Designing a minibinder against N-acetylmuramoyl-L-alanine amidase

The target was N-acetylmuramoyl-L-alanine amidase from Synechococcales.

Target sequence, possibly a single domain of the protein: MNKLDARSSSWRAFVKIDPTNFGERHDKDAFGRRIDATPRVVVLHETVYSLTSALNTFMTPHPRDEDQVSYHTLVGQDGRVLDIVDPLKRAYGAGFSAFLGEWAITNKKLKGSVNNFALHLSLETPPSGANANGSHVGYTTQQYDALALVLSGWIRSFNLPPAAITTHRHVDLGGERGDPRSFDWSELQARLAALGDLCVT

Starting binder sequence: MKEYKKIVKKILEILDAVKNKKNKKQIEKQKEFAKDILKFIDETDDTEENEKEVKEALKAILKILKYVDEEVYKKVKKLI

Predicted structure:
Amino acid sequence: MNKLDARSSSWRAFVKIDPTNFGERHDKDAFGRRIDATPRVVVLHETVYSLTSALNTFMTPHPRDEDQVSYHTLVGQDGRVLDIVDPLKRAYGAGFSAFLGEWAITNKKLKGSVNNFALHLSLETPPSGANANGSHVGYTTQQYDALALVLSGWIRSFNLPPAAITTHRHVDLGGERGDPRSFDWSELQARLAALGDLCVT
Amino acid sequence: MKEYKKIVKKILEILDAVKNKKNKKQIEKQKEFAKDILKFIDETDDTEENEKEVKEALKAILKILKYVDEEVYKKVKKLI
């Protein structure tokens, strides 16, 4: 078995996390109205700390709603893909958020989020970025390769238009989320185009 | 909490008056949210915790409107 065959089996792995940190997508909002729970937006993040630190957080029980956190997929600096939450389930990646004025309120609080219809992917931040200096050296070629492959799968599975790929920074209503810092959109756009997932005008 | 109810009703009046349709879907979503706030006010006790929820919901409307329709944002900001 060559390295590419081992990559297809070990390059991407599922990691089980604590059930307090993910849930079901809701078919009804907190006010009884039917809502579309179909995934239709991708929100990009960065971990800020190591991949291991993020996994430890998701594996820790968080019985309080406000402490619950997860992403669907993590991409390590070496391009390793870790699937955490099934795309059909709700990850808790962006509380107090909206995308193009849309959100869902699924509990008795008035703050909504995109989480009920979002897919969350987070890139492992390089070690220098843990110091929170506003920017960092950026992400690896392997991370952009893996990111594009994961997004291509989601684009095709959920029929996502290119405009449905956004960032935590852009959807955040709290005003304090700047991730993913140092993200180069041209690196992603070139790869999606090469995969046939980006229309040219 | 009674004063917040008056503010939300005025916000609804502003949103109802919007005629330019570039952002119609987003404006309708904010109208729906404003009605949800009114329902919350009517169905909950007048506690400090519930008042905080309403305050933060009004800030969310304002933040969303800033990017959806600047003219509507300016009108709503005067109320909050």
């Amino acid at each position: 078995m060559n390295k590419l065959d081992a990559r297809s089996s070990s390059w991407r792995a599922f990691v089980k996390i604590d059930p307090t940190n993910f849930g079901e997508r809701h078919d009804k909002d907190a006010f009884g109205r039917r809502i579309d729970a179909t995934p239709r937006v991708v929100v990009l993040h960065e971990t800020v700390y190591s991949l291991t630190s993020a996994l430890n957080t998701f594996m820790t029980p968080h019985p309080r709603d406000e402490d619950q956190v997860s992403y669907h997929t993590l991409v390590g600096q070496d391009g390793r893909v870790l699937d955490i939450v099934d795309p059909l389930k709700r990850a808790y990646g962006a509380g107090f958020s909206a995308f193009l004025g849309e959100w869902a309120i699924t509990n008795k609080k008035l703050k909504g989020s995109v989480n009920n219809f979002a897919l969350h992917l987070s890139l492992e931040t390089p070690p220098s970025g843990a110091n929170a200096n506003g920017s960092h050296v950026g992400y690896t070629t392997q991370q952009y390769d893996a990111l594009a492959l994961v997004l291509s799968g989601w684009i095709r599975s959920f029929n996502l238009p290119p405009a449905a790929i956004t960032t935590h920074r852009h959807v955040d209503l709290g005003g304090e989320r700047g991730d993913p810092r140092s993200f180069d959109w041209s690196e992603l756009q070139a790869r999606l185009a090469a995969l046939g997932d980006l229309c040219v005008t | 909490m009674k004063e917040y109810k008056k503010i939300v009703k005025k916000i609804l009046e502003i949103l109802d008056a919007v005629k330019n349709k570039k952002n119609k879907k987003q404006i309708e979503k904010q109208k729906e949210f404003a009605k949800d706030i009114l329902k919350f006010i009517d169905e909950t006790d007048d506690t400090e915790e519930n008042e905080k929820e309403v305050k933060e919901a009004l800030k969310a409307i304002l933040k969303i409107l800033k990017y959806v329709d600047e003219e509507v944002y300016k009108k709503v900001k005067k109320l909050i």

Nothing here was measured in an experiment; the structures and the effects on binding are all computational predictions.

Trial 1. K29V+F40Y changed two positions on helix 2 of the starting design, the first parent. Binder K29 had only grazed target G101 and E102, while F40 had rested on target L110. The variant was predicted to bind more weakly and was dropped. It could not be placed reliably on the target, so there were no new contacts to interpret. Removing a positive charge near target E102 may have cost something, but the two mutations could not be separated.

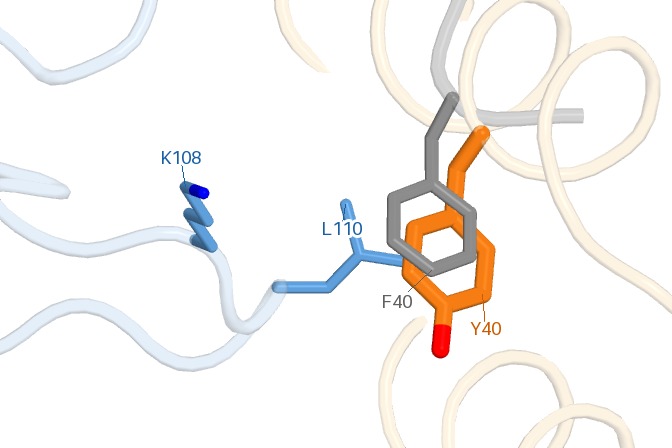
F40Y beside target K108 and L110, with the old side chain in gray, the new one in orange and target residues in blue. The close-ups each come from a single predicted structure, whose polar contacts are dashed; the text goes by what most predictions agree on, which may be fewer bonds.

Trial 2. K29R+F33V+A60I revisited K29, beside target G101 and E102, and altered two hydrophobic contacts. F33 on helix 2 had packed against target W103 and I105, and A60 on helix 3 against target F96 and W103. This combination underperformed badly in silico, and the parent stayed. No dependable binding mode emerged. Valine probably could not reach as far as the phenyl ring, and isoleucine may have crowded a spot where alanine already touched the target.

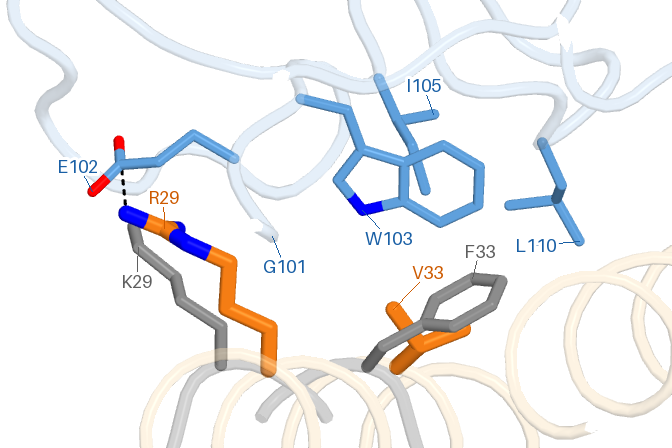
K29R and F33V with target G101, E102, W103, I105 and L110.

Trial 3. E32Q+F33Y changed neighbors on helix 2, where E32 had formed a salt bridge with target R33 and F33 had lain against target W103 and I105. The pair was predicted to be helpful, and the variant became the parent. Q32 still leaned on target R33, without the salt bridge. Y33 kept the ring's packing and added a hydrogen bond to the backbone of target L110. Elsewhere, binder K29 settled against target E102 and binder Y67 against target H170, while binder I64 left target L173. The tyrosine hydroxyl was a plausible source of the gain, since it could fix the ring against the target loop, although F33Y was not tested alone.

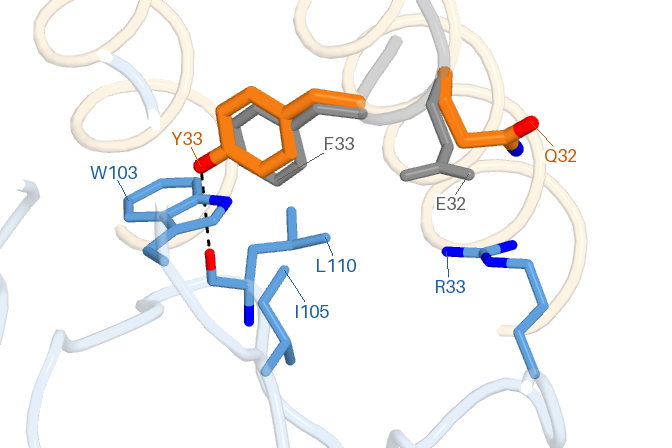
F33Y and E32Q with target R33, W103, I105 and L110.

Trial 4. N20D+K22Y replaced two residues in a binder loop, neither of which had made lasting contact with the target. The mutations were predicted to be harmless but brought no clear benefit, and they were not kept. The new side chains also stayed off the target, which probably explained the indifference. At the interface, binder I64 traded target A98 for W103.

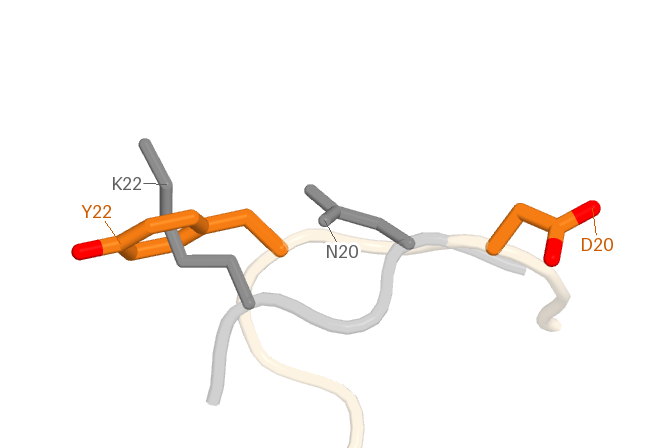
N20D and K22Y, with no target residue near enough to be drawn.

Trial 5. Y33E+K39E put two acids on helix 2. Y33 had packed against target W103 and I105 and bonded to the L110 backbone, whereas K39 had no regular partner. The variant was predicted to bind much more weakly and was discarded. It had no well-defined position on the target. Loss of the tyrosine was the likelier cause, because glutamate offers no ring to a hydrophobic surface and its charge is costly to remove from water.

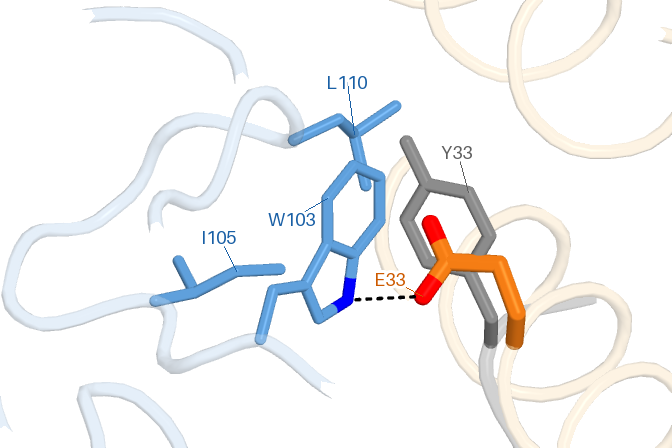
Y33E with target W103, I105 and L110.

Trial 6. F40L+A57L+Y67D involved both binding helices. F40 on helix 2 and A57 on helix 3 had each touched target L110, and Y67, farther along helix 3, had rested on target H170. The variant outperformed the parent in silico and replaced it. L40 and L57 both held on to target L110, and L57 also reached target F96, while D67 only brushed target H170. Binder D36 picked up target L110, and binder I64 picked up target W103. In exchange, binder I37 lost its packing with target L110, and binder E53 lost both its hydrogen bond to that residue's backbone and its packing with target K111. Leucine at 57 may have filled space that alanine left empty, but the gain belonged to the three mutations together.

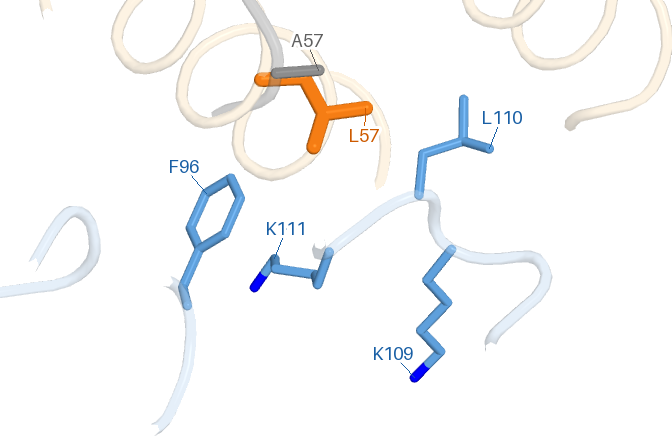
A57L with target F96, K109, L110 and K111.

Trial 7. Y33W+L57S enlarged one side chain and shrank another. Y33 had contacted target W103, I105 and L110, with its hydrogen bond to the L110 backbone, and L57 had spanned target F96 and L110. The pair was predicted to be very harmful, so the parent was retained. No convincing complex was obtained. Either mutation could have been responsible: tryptophan is bulkier and cannot place a donor where the tyrosine hydroxyl sat, and serine is too small and polar to reproduce leucine's packing.

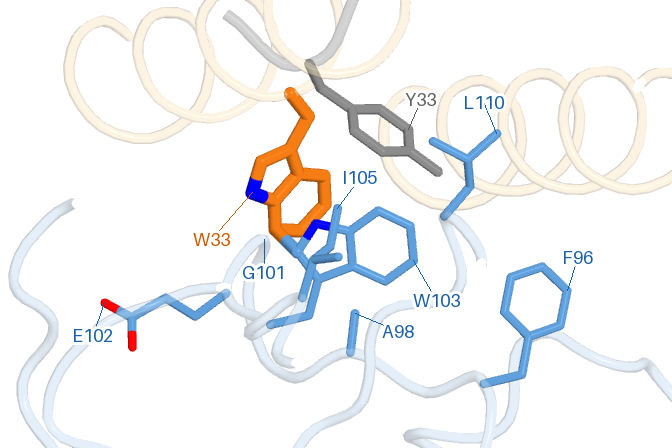
Y33W with nearby target residues, including F96, W103, I105 and L110.

Trial 8. E56Q+K63Y removed two charges from helix 3. E56 had formed a salt bridge with target K111, and K63 had lain along target L173 and donated a hydrogen bond to its backbone. The variant underperformed in silico and was set aside. Q56 made a hydrogen bond to target K111 in place of the salt bridge, and Y63 kept the packing with target L173 but not the backbone bond. Binder A60 gained target W103, while binder L57 lost target F96. Giving up the charge pair, the backbone bond or both probably outweighed what the replacements offered.

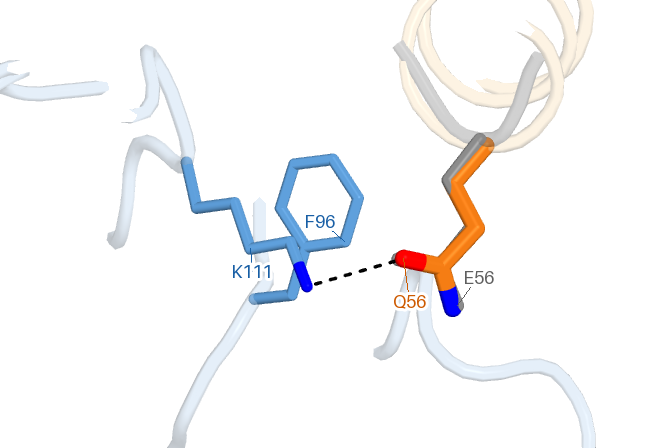
E56Q with target F96 and K111.

Trial 9. L40Y+D67E returned to two positions already mutated. L40 had packed against target L110, and D67 had scarcely reached target H170. This variant was predicted to bind more tightly and was carried forward as the parent. Y40 stayed on target L110. E67 now hydrogen-bonded to target H170 and to the backbone of target L100, and packed against L100 as well. One extra methylene apparently brought the carboxylate within reach of both partners, though Y40 may also have contributed. Tyrosine was evidently acceptable at 40 here, which cast suspicion on K29V in trial 1, albeit in a different parent.

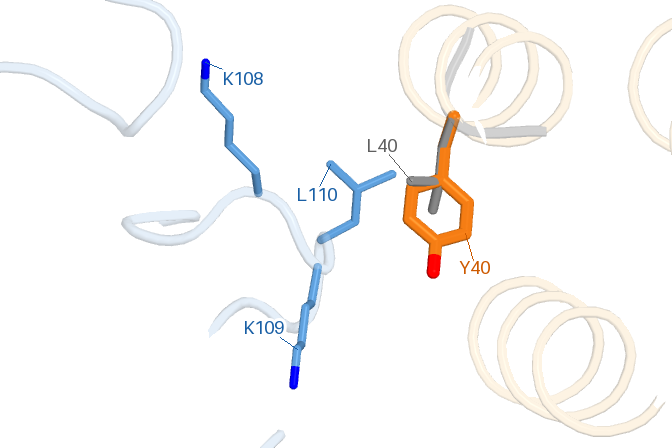
L40Y with target K108, K109 and L110.

Trial 10. K2E+K39R+E56D made one change in each helix. K2 and K39 had no persistent target contacts, and E56 had paired with target K111. The set was predicted to be harmful and was not adopted. E2 and R39 remained off the target, and D56 kept the salt bridge and packed against target K111, but binder E67 lost its hydrogen bond to the target L100 backbone. The shorter acid at 56 may have reached its lysine only with less favorable geometry.

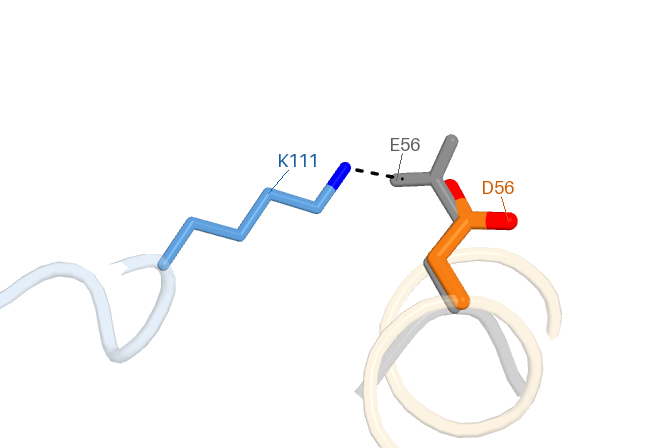
E56D with target K111.

Trial 11. K2E+I61R altered a residue on helix 1 and another on helix 3, neither of which had touched the target consistently. The variant underperformed by a wide margin in silico, and the parent stood. Neither new side chain engaged the target, yet helix 2 changed its grip. Binder Y33 lost target I105 and L110, including the backbone hydrogen bond, and bonded to the backbone of target W103 instead. Binder Q26 and Q30 found the backbones of target L100 and G101, respectively. I61 may have supported the packing between the binder's helices, so that a long, charged replacement distorted the binding face from behind.

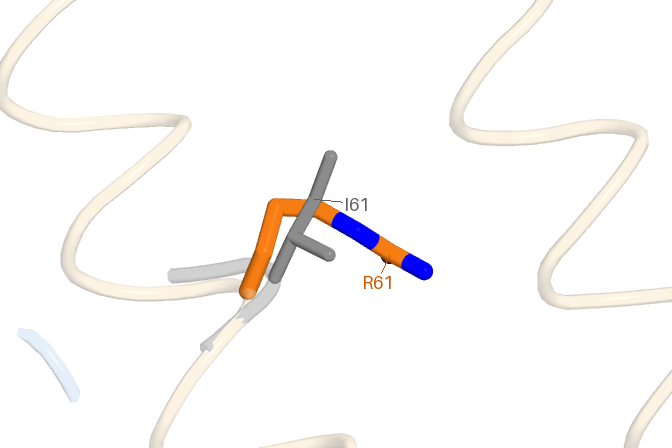
I61R, with no target residue close enough to be shown.

Trial 12. K25H+Q26F+A60M combined two mutations on helix 2 with one on helix 3. K25 had lightly touched target E102, Q26 had skimmed target L100 and G101, and A60 had sat against target F96 and L173. Binding was predicted to be much weaker, and the variant was dropped. Its placement on the target was too uncertain to yield contacts. As in trial 2, a larger residue at 60 accompanied a large loss, which suggested little room there, although other mutations were present both times.

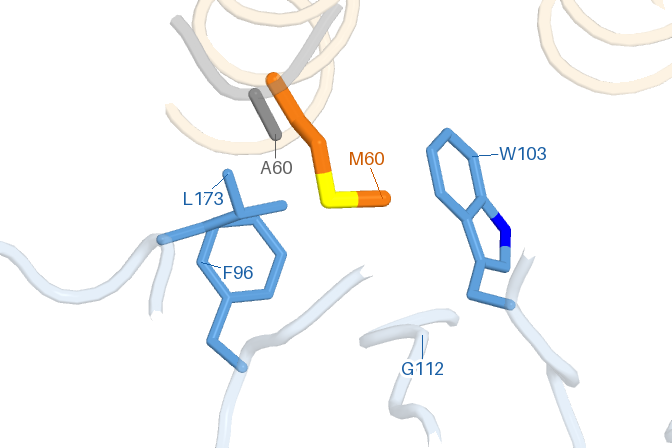
A60M with target F96, W103, G112 and L173.

Trial 13. Q30E+I37E+E53K added two acids to helix 2 and reversed a charge on helix 3. Q30 and I37 had made glancing contacts with target W103 and L110, respectively, and E53 had formed a salt bridge with target K111. These mutations were predicted to be strongly harmful and were rejected. With no trustworthy complex, the explanation rested on chemistry alone: K53 would be expected to repel target K111, and the new carboxylates would lie beside hydrophobic side chains.

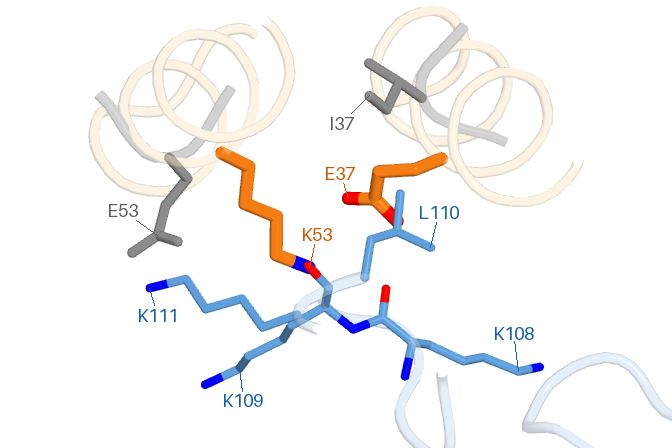
E53K and I37E, with the variant overlaid on the parent's pose, beside target K108, K109, L110 and K111.

Trial 14. K39R+E56D repeated trial 10 without K2E. In the parent, K39 had no stable partner and E56 was paired with target K111. The variant was predicted to bind more weakly, leaving the parent in place. R39 just reached target F31, D56 preserved the salt bridge, and binder E53 gained packing with target K111. These contacts did not explain the loss, but the result showed that the pair was unfavorable even without K2E.

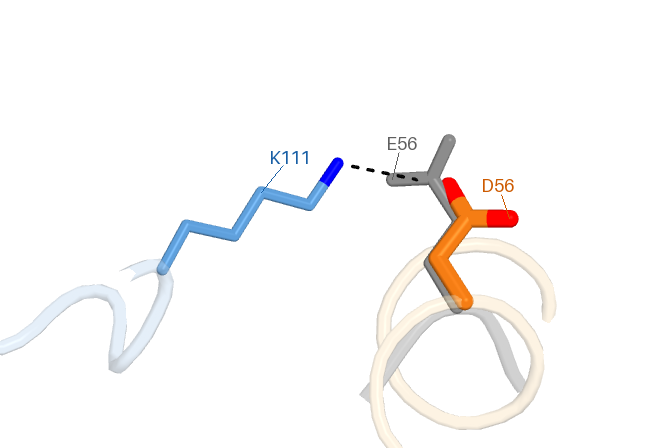
E56D beside target K111.

Trial 15. K22H+I80L changed a loop residue and the binder's C-terminal residue, both without sustained target contact. The variant performed about as well as the parent in silico and was not taken forward. H22 and L80 likewise stayed clear of the target. As in trial 4, loop positions away from the interface seemed to tolerate substitution without offering anything.

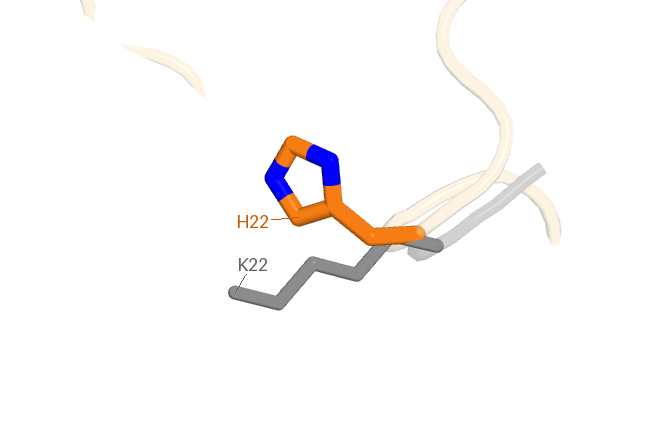
K22H, with no target residue within drawing range.

Trial 16. K6E+Q32E+E56D placed a new acidic side chain on each helix. K6 had been off the interface, Q32 had leaned on target R33, and E56 had paired with target K111. The combination underperformed in silico, and the parent was kept. E32 packed against target R33 without recovering the starting design's salt bridge. D56 held its own salt bridge, while binder E67 again lost the bond to the target L100 backbone. All three variants carrying E56D had now fared worse, making the shorter acid the common suspect, though it was never tested alone.

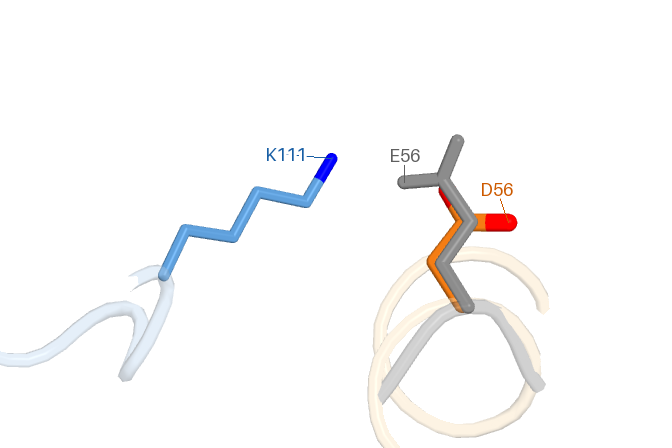
E56D and the neighboring target residue K111.

Trial 17. K29E+I64V+E67R reversed two charges and trimmed a hydrophobic side chain. K29 on helix 2 had formed a salt bridge with target E102. On helix 3, I64 had nestled among target A98, W103 and L173, and E67 had bonded to target H170 and the L100 backbone. The variant was predicted to bind far more weakly and was discarded. E29 now faced the like charge of target E102, V64 touched only target G101, and R67 bonded to the backbone of target H170 while losing target L100. Repulsion, poorer packing and the lost L100 contact could all have contributed.

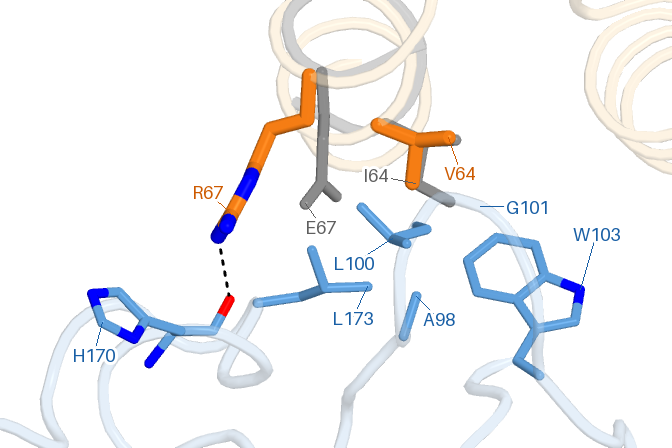
I64V and E67R with target A98, L100, G101, W103, H170 and L173.

The best design overall came from trial 9 and carried E32Q+F33Y+F40Y+A57L+Y67E relative to the start. It far outperformed the starting design in silico, and its interface was predicted with confidence.

Final binder sequence: MKEYKKIVKKILEILDAVKNKKNKKQIEKQKQYAKDILKYIDETDDTEENEKEVKELLKAILKILKEVDEEVYKKVKKLI

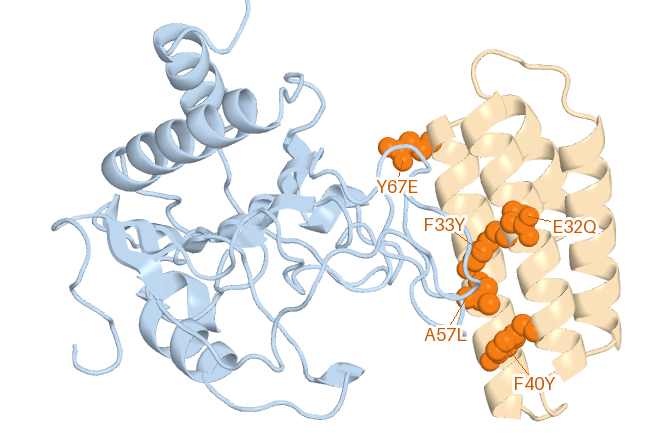
The whole final complex, with the target in pale blue, the binder in pale orange and the side chains that differ from the start as orange spheres.

Against this largely loop-built site, the predictions favored two helices presenting a closely fitted hydrophobic center. Binder position 33 suited a tyrosine, with its ring on target W103, I105 and L110 and a hydrogen bond to the L110 backbone. Binder L57 spanned target F96 and L110, and binder I64 met target A98, W103 and L173. A small alanine at 60 fitted against target F96 and L173, and binder V68 covered target L100. Position 40 was more flexible, contacting target L110 as phenylalanine, leucine or tyrosine.

Around that center, the predictions favored complementary charges with sufficient reach: binder K29 for target E102, binder D36 for target R33, and binder E53 and E56 for target K111. Binder K63 bonded to the target L173 backbone and binder E67 to target H170 and the L100 backbone, while a neutral glutamine sufficed at 32. Because mutations always came in groups, the things to avoid remained inferences: replacing Y33, adding bulk at 60, shrinking 57 or 64, shortening or neutralizing E56, putting charge at 37 or 61, and reversing the charges at 29, 53 or 67.